Researcher: The target is a HypC/HybG/HupF family hydrogenase formation chaperone from Planctomycetota.

Target sequence: MCLAIPGRVVRWIERESPFCEAEIQFFEVYRKCNMSCVPEAEEGDYVIVHAGVAISKVDTAIAEQLLIEISSSDVWDELHGSEA

Starting minibinder: SKEVAEKYLELIRVYASFVKDLDRNVNEEYAEEFLEFDSRMTEIITEFLNRMRELEESGDASDKDYIELIEKYKEKMEEVYEEFEEFLEELRQ

Structure prediction before any mutation:
Amino acid sequence: MCLAIPGRVVRWIERESPFCEAEIQFFEVYRKCNMSCVPEAEEGDYVIVHAGVAISKVDTAIAEQLLIEISSSDVWDELHGSEA
Amino acid sequence: SKEVAEKYLELIRVYASFVKDLDRNVNEEYAEEFLEFDSRMTEIITEFLNRMRELEESGDASDKDYIELIEKYKEKMEEVYEEFEEFLEELRQ
């Protein structure tokens, strides 16, 4: 059971503290996320996100593996509701 | 200011630490309890970020206003985190 999901940094919206935000892509969904813990992240990097906050950077290969595991289990349904 | 930024980061790092501990320990046997702690923390961080945005948008917030808000929400987080740590300790017994 995984409560934090990886997302790809699409673009920085605001890079100056304290409202450091970027647009993050999760599969086909785009969300604005707080980036204060990962100010060094660049567009194209992957970050682990929970409740709209990027917790840490993650290597692309690891992120892609996690996304495969999430999409092939019922964890995705638990995090984003039931989509039958 | 530099002090506000430092205090803000302290709060966000408490939240990040909680999320890491939550993810490391979550299990299906106690899933409802874990999700309840996550829900409580999510409400706190979400409300905090919204109130910080409101202060910035007001255009006249002082460093003192920011620091007071940060400290208030950090205390709320630490209270929940302490309860979470006690819960984790019970699972180990």

Modeller: All structures and effects on binding here are computed, so they are presumably reasonable estimates, but none is a measurement.

Researcher: What does Ile45 to Lys do, in the binder's second helix?

Modeller: It is predicted to destabilize the complex. Ile45 grazes the target's Ala51 and Val53, and the lysine variant cannot be placed reliably. A charge is probably unwelcome beside these nonpolar residues. The starting design remains the template, the design that new substitutions build on.

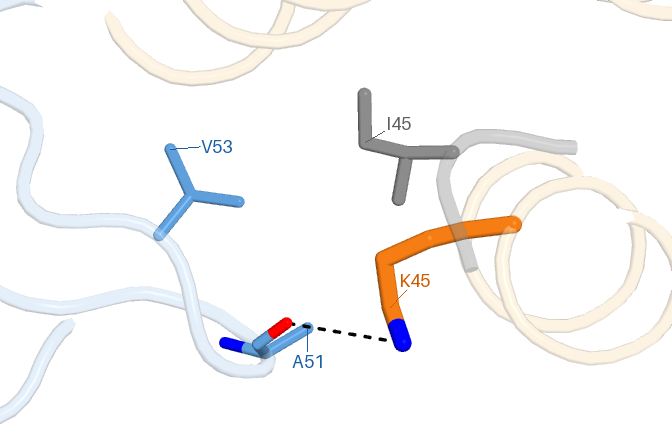
Ile45 to Lys near target Ala51 and Val53, with the old side chain gray, the new one orange and target residues blue. Dashes in these pictures mark polar contacts in a single prediction; the text goes by what most predictions agree on, which may be fewer bonds.

Researcher: And Leu49 to Met, a turn along that helix?

Modeller: That is computed to be about neutral, so the template stays. Leu49 brushes the target's Phe19, Asn34 and Val53, while methionine rests against Asn34. Either hydrophobic side chain seems to suit this spot.

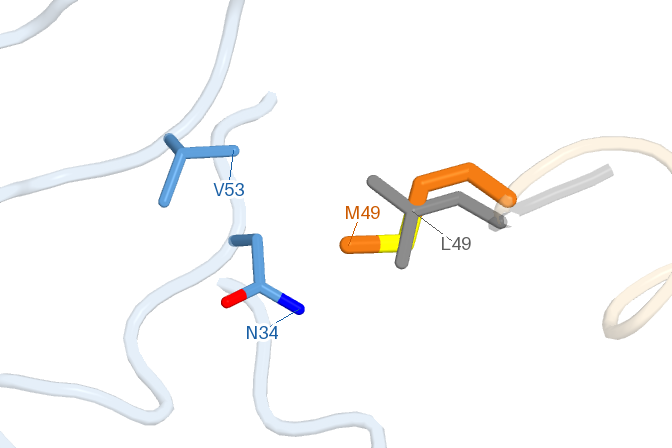
Leu49 to Met, with target Asn34 and Val53.

Researcher: How does Leu22 to Ile fare, in the first helix?

Modeller: It is computed to be unfavorable and is dropped. Leu22 lies against the target's Leu3, and with isoleucine the binding geometry becomes uncertain. The two are equal in size, so shape may matter: isoleucine branches closer to the backbone.

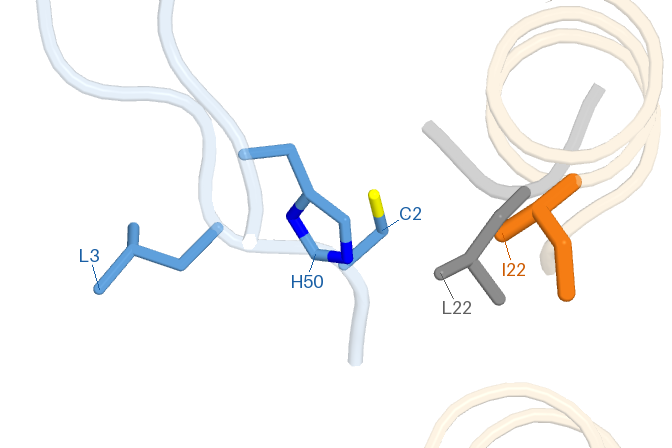
Leu22 to Ile, with target Cys2, Leu3 and His50.

Researcher: What about Ile12 to Gln, Asp38 to Asn and Thr42 to Met together?

Modeller: They are predicted to destabilize the complex greatly, leaving no dependable arrangement. In the template, Ile12 contacts the target's Ser36 and Cys37, Asp38 hydrogen-bonds to its His50, and Thr42 meets its Ala51. A polar group at 12 or extra bulk at 42 could be responsible, but the effects cannot be separated.

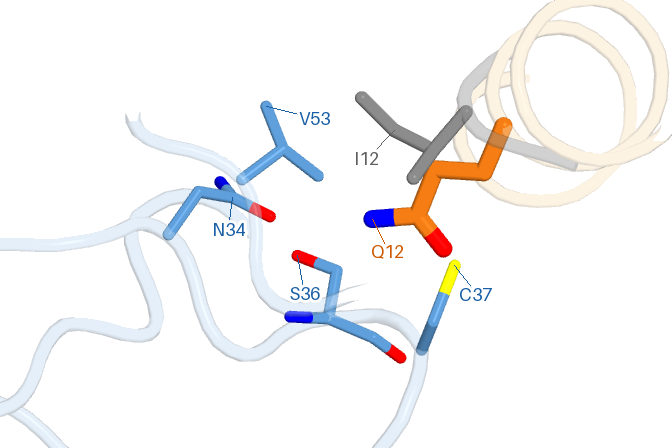
Ile12 to Gln, overlaid on the template's pose, with target Asn34, Ser36, Cys37 and Val53.

Researcher: Suppose Asp38 to Asn comes with Ile45 to Val and Glu56 to Lys, all in the second helix.

Modeller: The prediction is essentially unchanged, and so is the template. Asn38 keeps the hydrogen bond to the target's His50 and touches its Leu3. Val45 still grazes target Ala51 and Val53, and Lys56 meets target Phe19 as glutamate does. The binder's Tyr15 also gains hydrogen bonds to His50. In this combination, position 38 does not seem to need a charge.

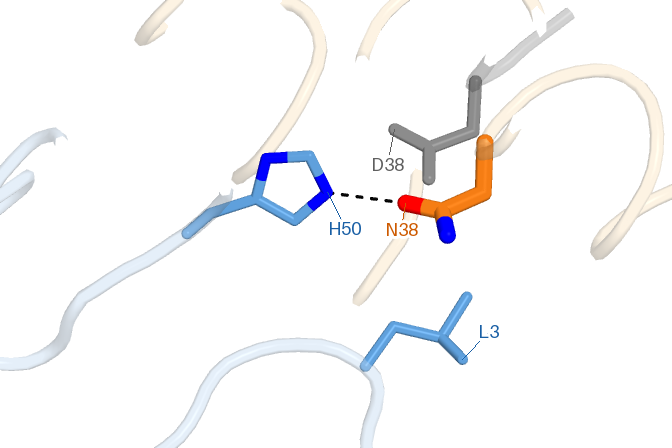
Asp38 to Asn, with target Leu3 and His50.

Researcher: What happens with Phe84 to Leu, in the third helix?

Modeller: It is predicted to stabilize the complex and becomes the template. Neither side chain has a lasting contact with the target. Elsewhere, binder Tyr8 gains a hydrogen bond to target Ser36, and binder Tyr15 bonds to the side chain and backbone of target His50. The helices may settle differently, although the previous round gains those Tyr15 bonds with no net benefit.

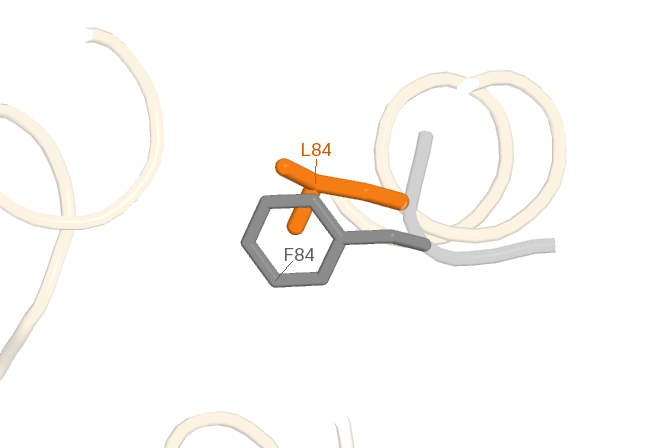
Phe84 to Leu, with no target residue close enough to draw.

Researcher: And Ile45 to Lys on this new template?

Modeller: Here it is computed to be strongly unfavorable. The light contact with target Ala51 and Val53 again gives way to an uncertain placement, which reinforces the inference that this position tolerates lysine poorly.

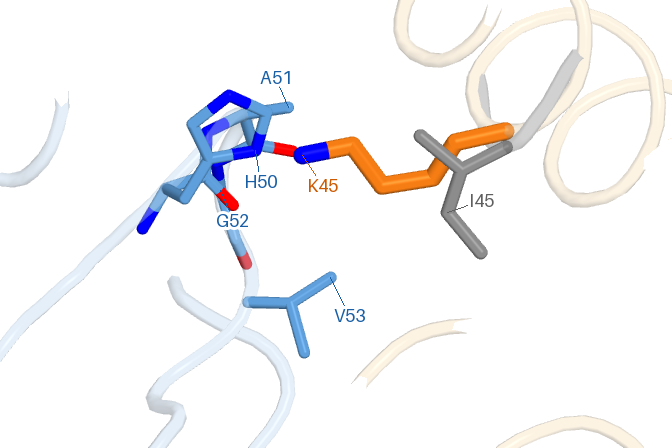
Ile45 to Lys, overlaid on the template's pose, with target His50, Ala51, Gly52 and Val53.

Researcher: What does Val19 to Leu do, in the first helix?

Modeller: A large destabilization of the complex is predicted. Val19 sits against the target's His50 and Ile55, and the leucine variant has no convincing docked position. The space may fit valine too closely to take a longer side chain.

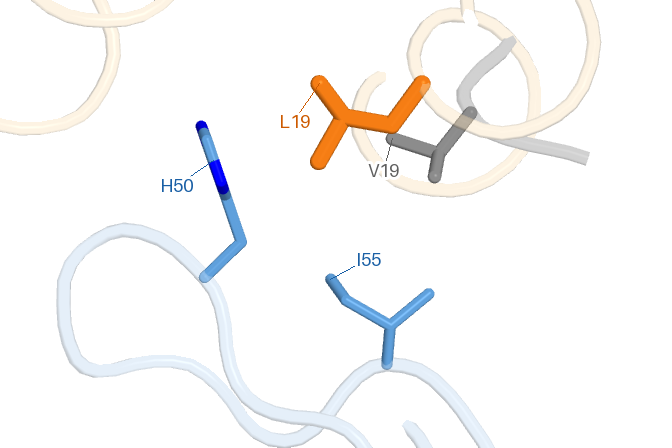
Val19 to Leu, with target His50 and Ile55.

Researcher: How about Val19 to Ala, Leu22 to Val and Asp38 to Gly?

Modeller: That set is computed to be highly unfavorable, with no trustworthy geometry. All three shrink side chains that meet the target's Leu3, His50 or Ile55. Glycine also removes the group that hydrogen-bonds to His50 and tends to weaken helices. Any of these losses could contribute.

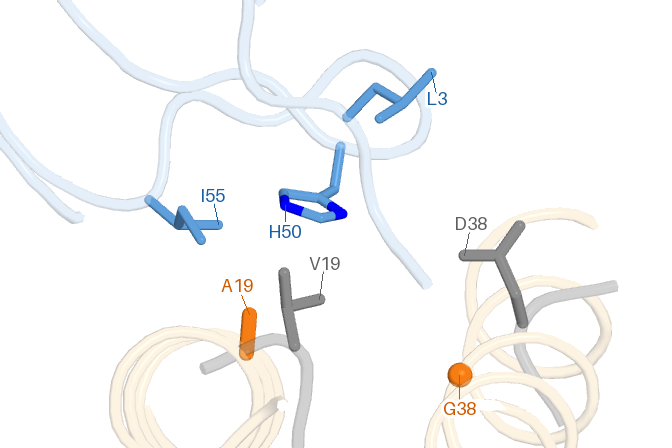
Val19 to Ala and Asp38 to Gly, with target Leu3, His50 and Ile55.

Researcher: What of Tyr8 to Phe, early in the first helix?

Modeller: It is predicted to destabilize the complex severely. Tyr8 lies against the target's Pro18, Phe19 and Ser36 and hydrogen-bonds to its Asn34 and Ser36. Phenylalanine lacks only the hydroxyl, yet its variant cannot be positioned with confidence, suggesting that those hydrogen bonds anchor the binder.

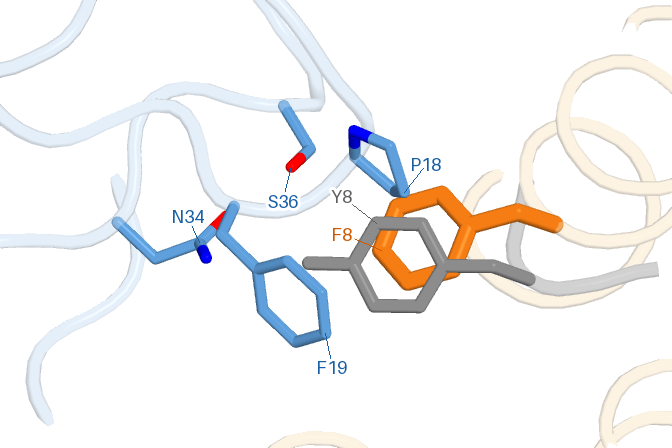
Tyr8 to Phe, with target Pro18, Phe19, Asn34 and Ser36.

Researcher: And Lys20 to Phe, Leu22 to Lys and Asp38 to Asn?

Modeller: Together they are computed to be very unfavorable, and the binding mode is unresolved. They alter contacts with the target's Ile55, Leu3 and His50. Since Asn38 is tolerated in an earlier combination, suspicion falls more on a charge beside Leu3 or a bulky ring beside Ile55.

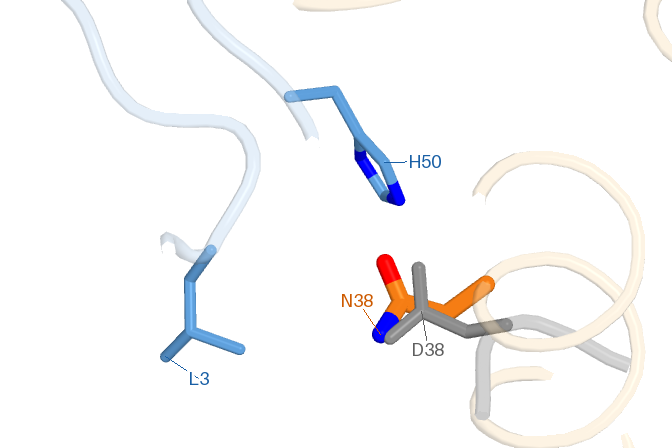
Asp38 to Asn, with target Leu3 and His50.

Researcher: What about Val19 to Leu with Asn27 to Lys and Asp38 to Glu?

Modeller: The complex is predicted to be greatly destabilized, with no clear placement. Asn27, in a binder loop, only skims the target's Met1, while Val19 and Asp38 both contact its His50. Leu19 alone is already strongly unfavorable, so this says little about the other two.

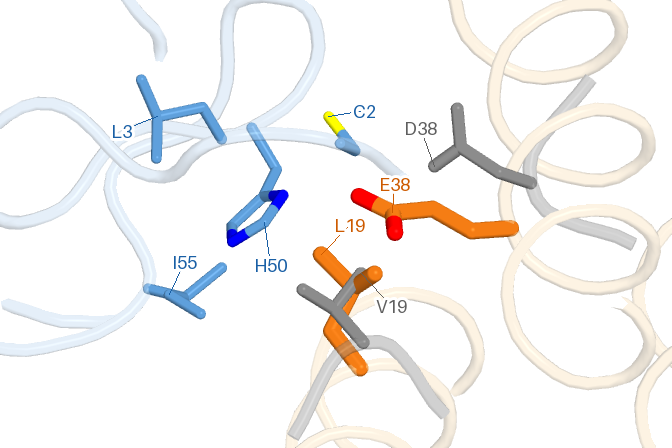
Val19 to Leu and Asp38 to Glu, with target Cys2, Leu3, His50 and Ile55.

Researcher: How do Tyr8 to Lys, Tyr15 to Glu and Ala31 to Thr fare?

Modeller: They are computed to be strongly unfavorable, and the pose is unreliable. Besides losing Tyr8, the binder loses Tyr15, which hydrogen-bonds to target His50 and covers target Val53 and Ile55. Ala31, in the second helix, touches target Met1. Swapping both rings for charged chains plausibly does the damage, though no substitution is isolated.

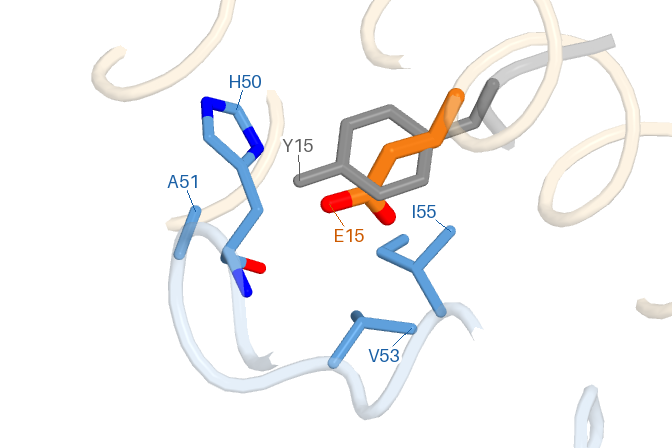
Tyr15 to Glu, with target His50, Ala51, Val53 and Ile55.

Researcher: What does Ala5 to Met do, near the binder's amino terminus?

Modeller: It is predicted to destabilize the complex, so it is left out. Alanine and methionine both touch the target's Pro18, and the contacts do not explain the difference.

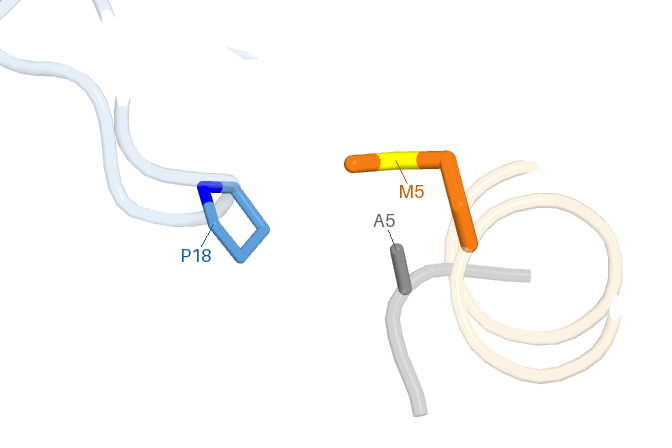
Ala5 to Met, with target Pro18.

Researcher: And Ile12 to Met, in the first helix?

Modeller: This is computed to be favorable and is carried forward. In the template, Ile12 only brushes the target's Ser36 and Cys37, whereas Met12 settles against Cys37 and reaches Val53. The longer, flexible hydrophobic chain probably fills that space better.

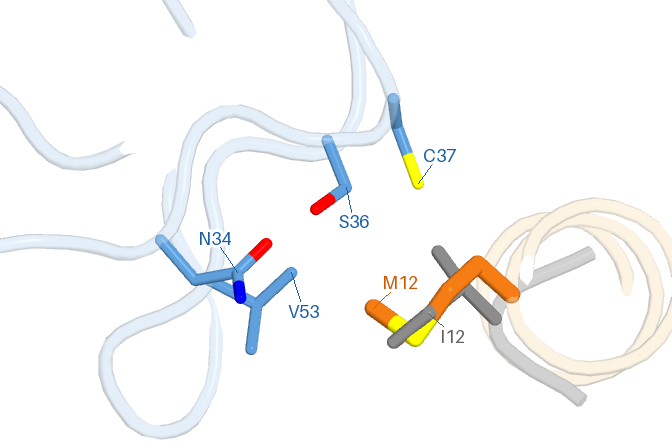
Ile12 to Met, with target Asn34, Ser36, Cys37 and Val53.

Researcher: What about Leu9 to Ala, Asp38 to Phe and Met52 to Phe?

Modeller: They are predicted to destabilize the complex sharply, leaving its geometry in doubt. Leu9 contacts the target's Ser36, and Met52, in the second helix, meets its Phe19. Phenylalanine at 38 cannot replace aspartate's hydrogen bond to target His50, which is one possible cause among the three.

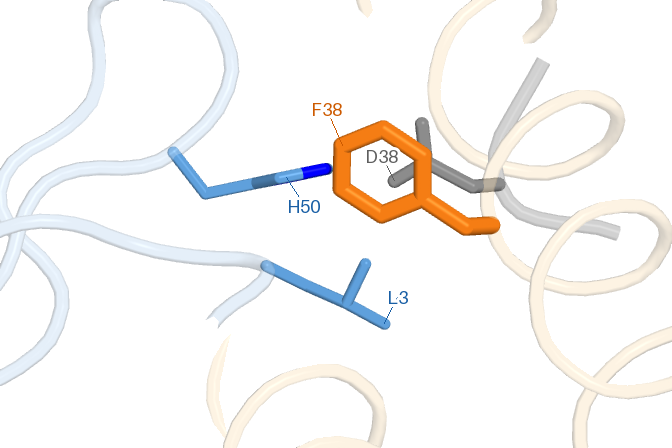
Asp38 to Phe, with target Leu3 and His50.

Researcher: How do Ala5 to Asp, Asp23 to Met and Leu35 to Glu do?

Modeller: They are predicted to stabilize the complex, and all three enter the template. Asp23, in the first helix, touches the target's Leu3 and hydrogen-bonds to its backbone. Met23 gives up that bond but spreads across target Leu3, Ala4 and Ile48. Asp5 meets target Pro18, where Ala5 has no steady contact in this template. Glu35, in the second helix, has less contact with target Met1 than leucine does, and binder Thr42 leaves target Ala51. The wider hydrophobic contact at 23 may explain the gain, but it is not tested alone.

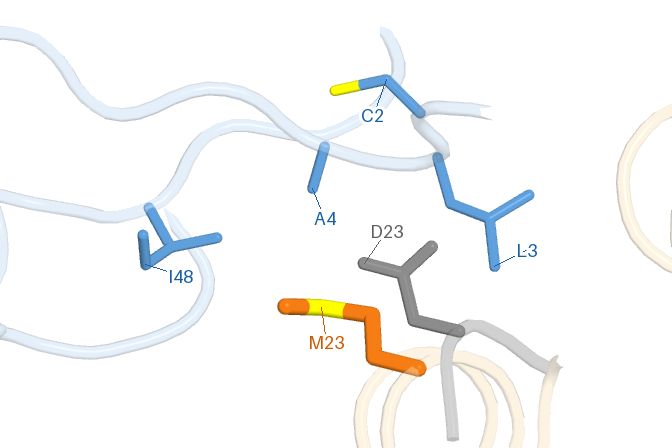
Asp23 to Met, with target Cys2, Leu3, Ala4 and Ile48.

Researcher: And Met12 to Thr, Ala16 to Ile and Phe34 to Leu?

Modeller: That combination is computed to be highly unfavorable, without a credible pose. Met12 spans the target's Ser36, Cys37 and Val53, Ala16 sits against its Ile55, and binder Phe34 skims its Met1. Threonine may be too short and isoleucine too bulky, but their shares are unknown.

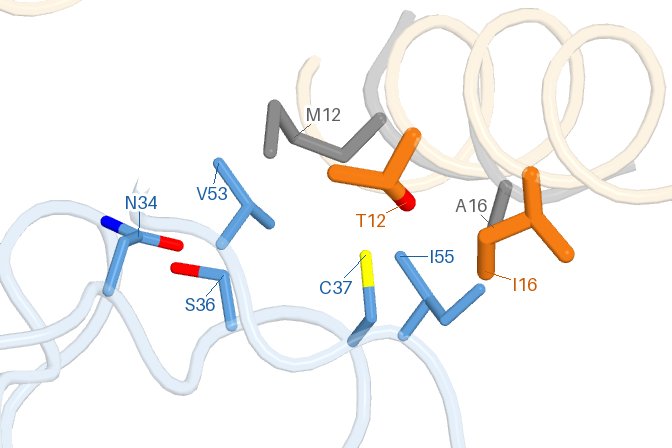
Met12 to Thr and Ala16 to Ile, with target Asn34, Ser36, Cys37, Val53 and Ile55.

Researcher: Which design comes out best?

Modeller: The one carrying Phe84 to Leu, Ile12 to Met, Ala5 to Asp, Asp23 to Met and Leu35 to Glu. It is predicted to form a far more stable complex than the starting design, with a confidently modelled interface.

Final sequence: SKEVDEKYLELMRVYASFVKDLMRNVNEEYAEEFEEFDSRMTEIITEFLNRMRELEESGDASDKDYIELIEKYKEKMEEVYEELEEFLEELRQ

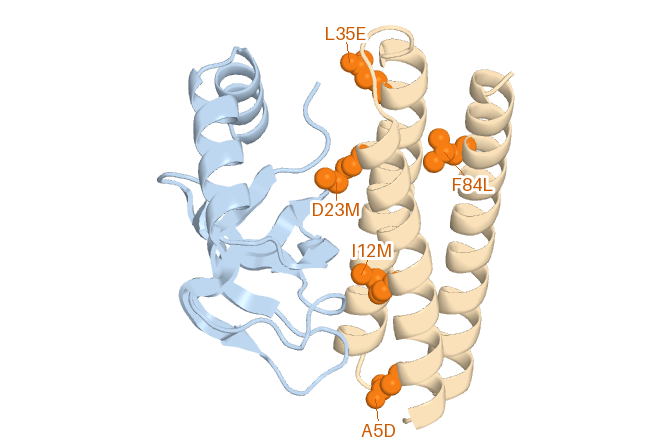
The final complex, with the target pale blue, the binder pale orange and side chains that differ from the start as orange spheres.

Researcher: What does this target want from a binder?

Modeller: The predictions favor an interface carried mainly by the binder's first helix. Tyr8 needs its hydroxyl for the target's Asn34 and Ser36, and Tyr15 pairs hydrogen bonds to target His50 with a ring against Val53 and Ile55. Methionine suits position 12, by target Cys37 and Val53, and probably position 23, by target Leu3, Ala4 and Ile48. Val19 and Leu22 appear to need their particular shapes. From the second helix, the predictions favor a short hydrogen-bonding residue at 38 for His50, and Met52 stays against target Phe19. Leucine is preferred to phenylalanine at 84, away from the interface.

The substitutions to avoid, by these predictions, are phenylalanine at 8, leucine at 19, isoleucine at 22, lysine at 45 and methionine at 5. Charges at 8, 15 or 22, polar residues at 12, and glycine or phenylalanine at 38 also look risky, though that evidence comes only from combinations.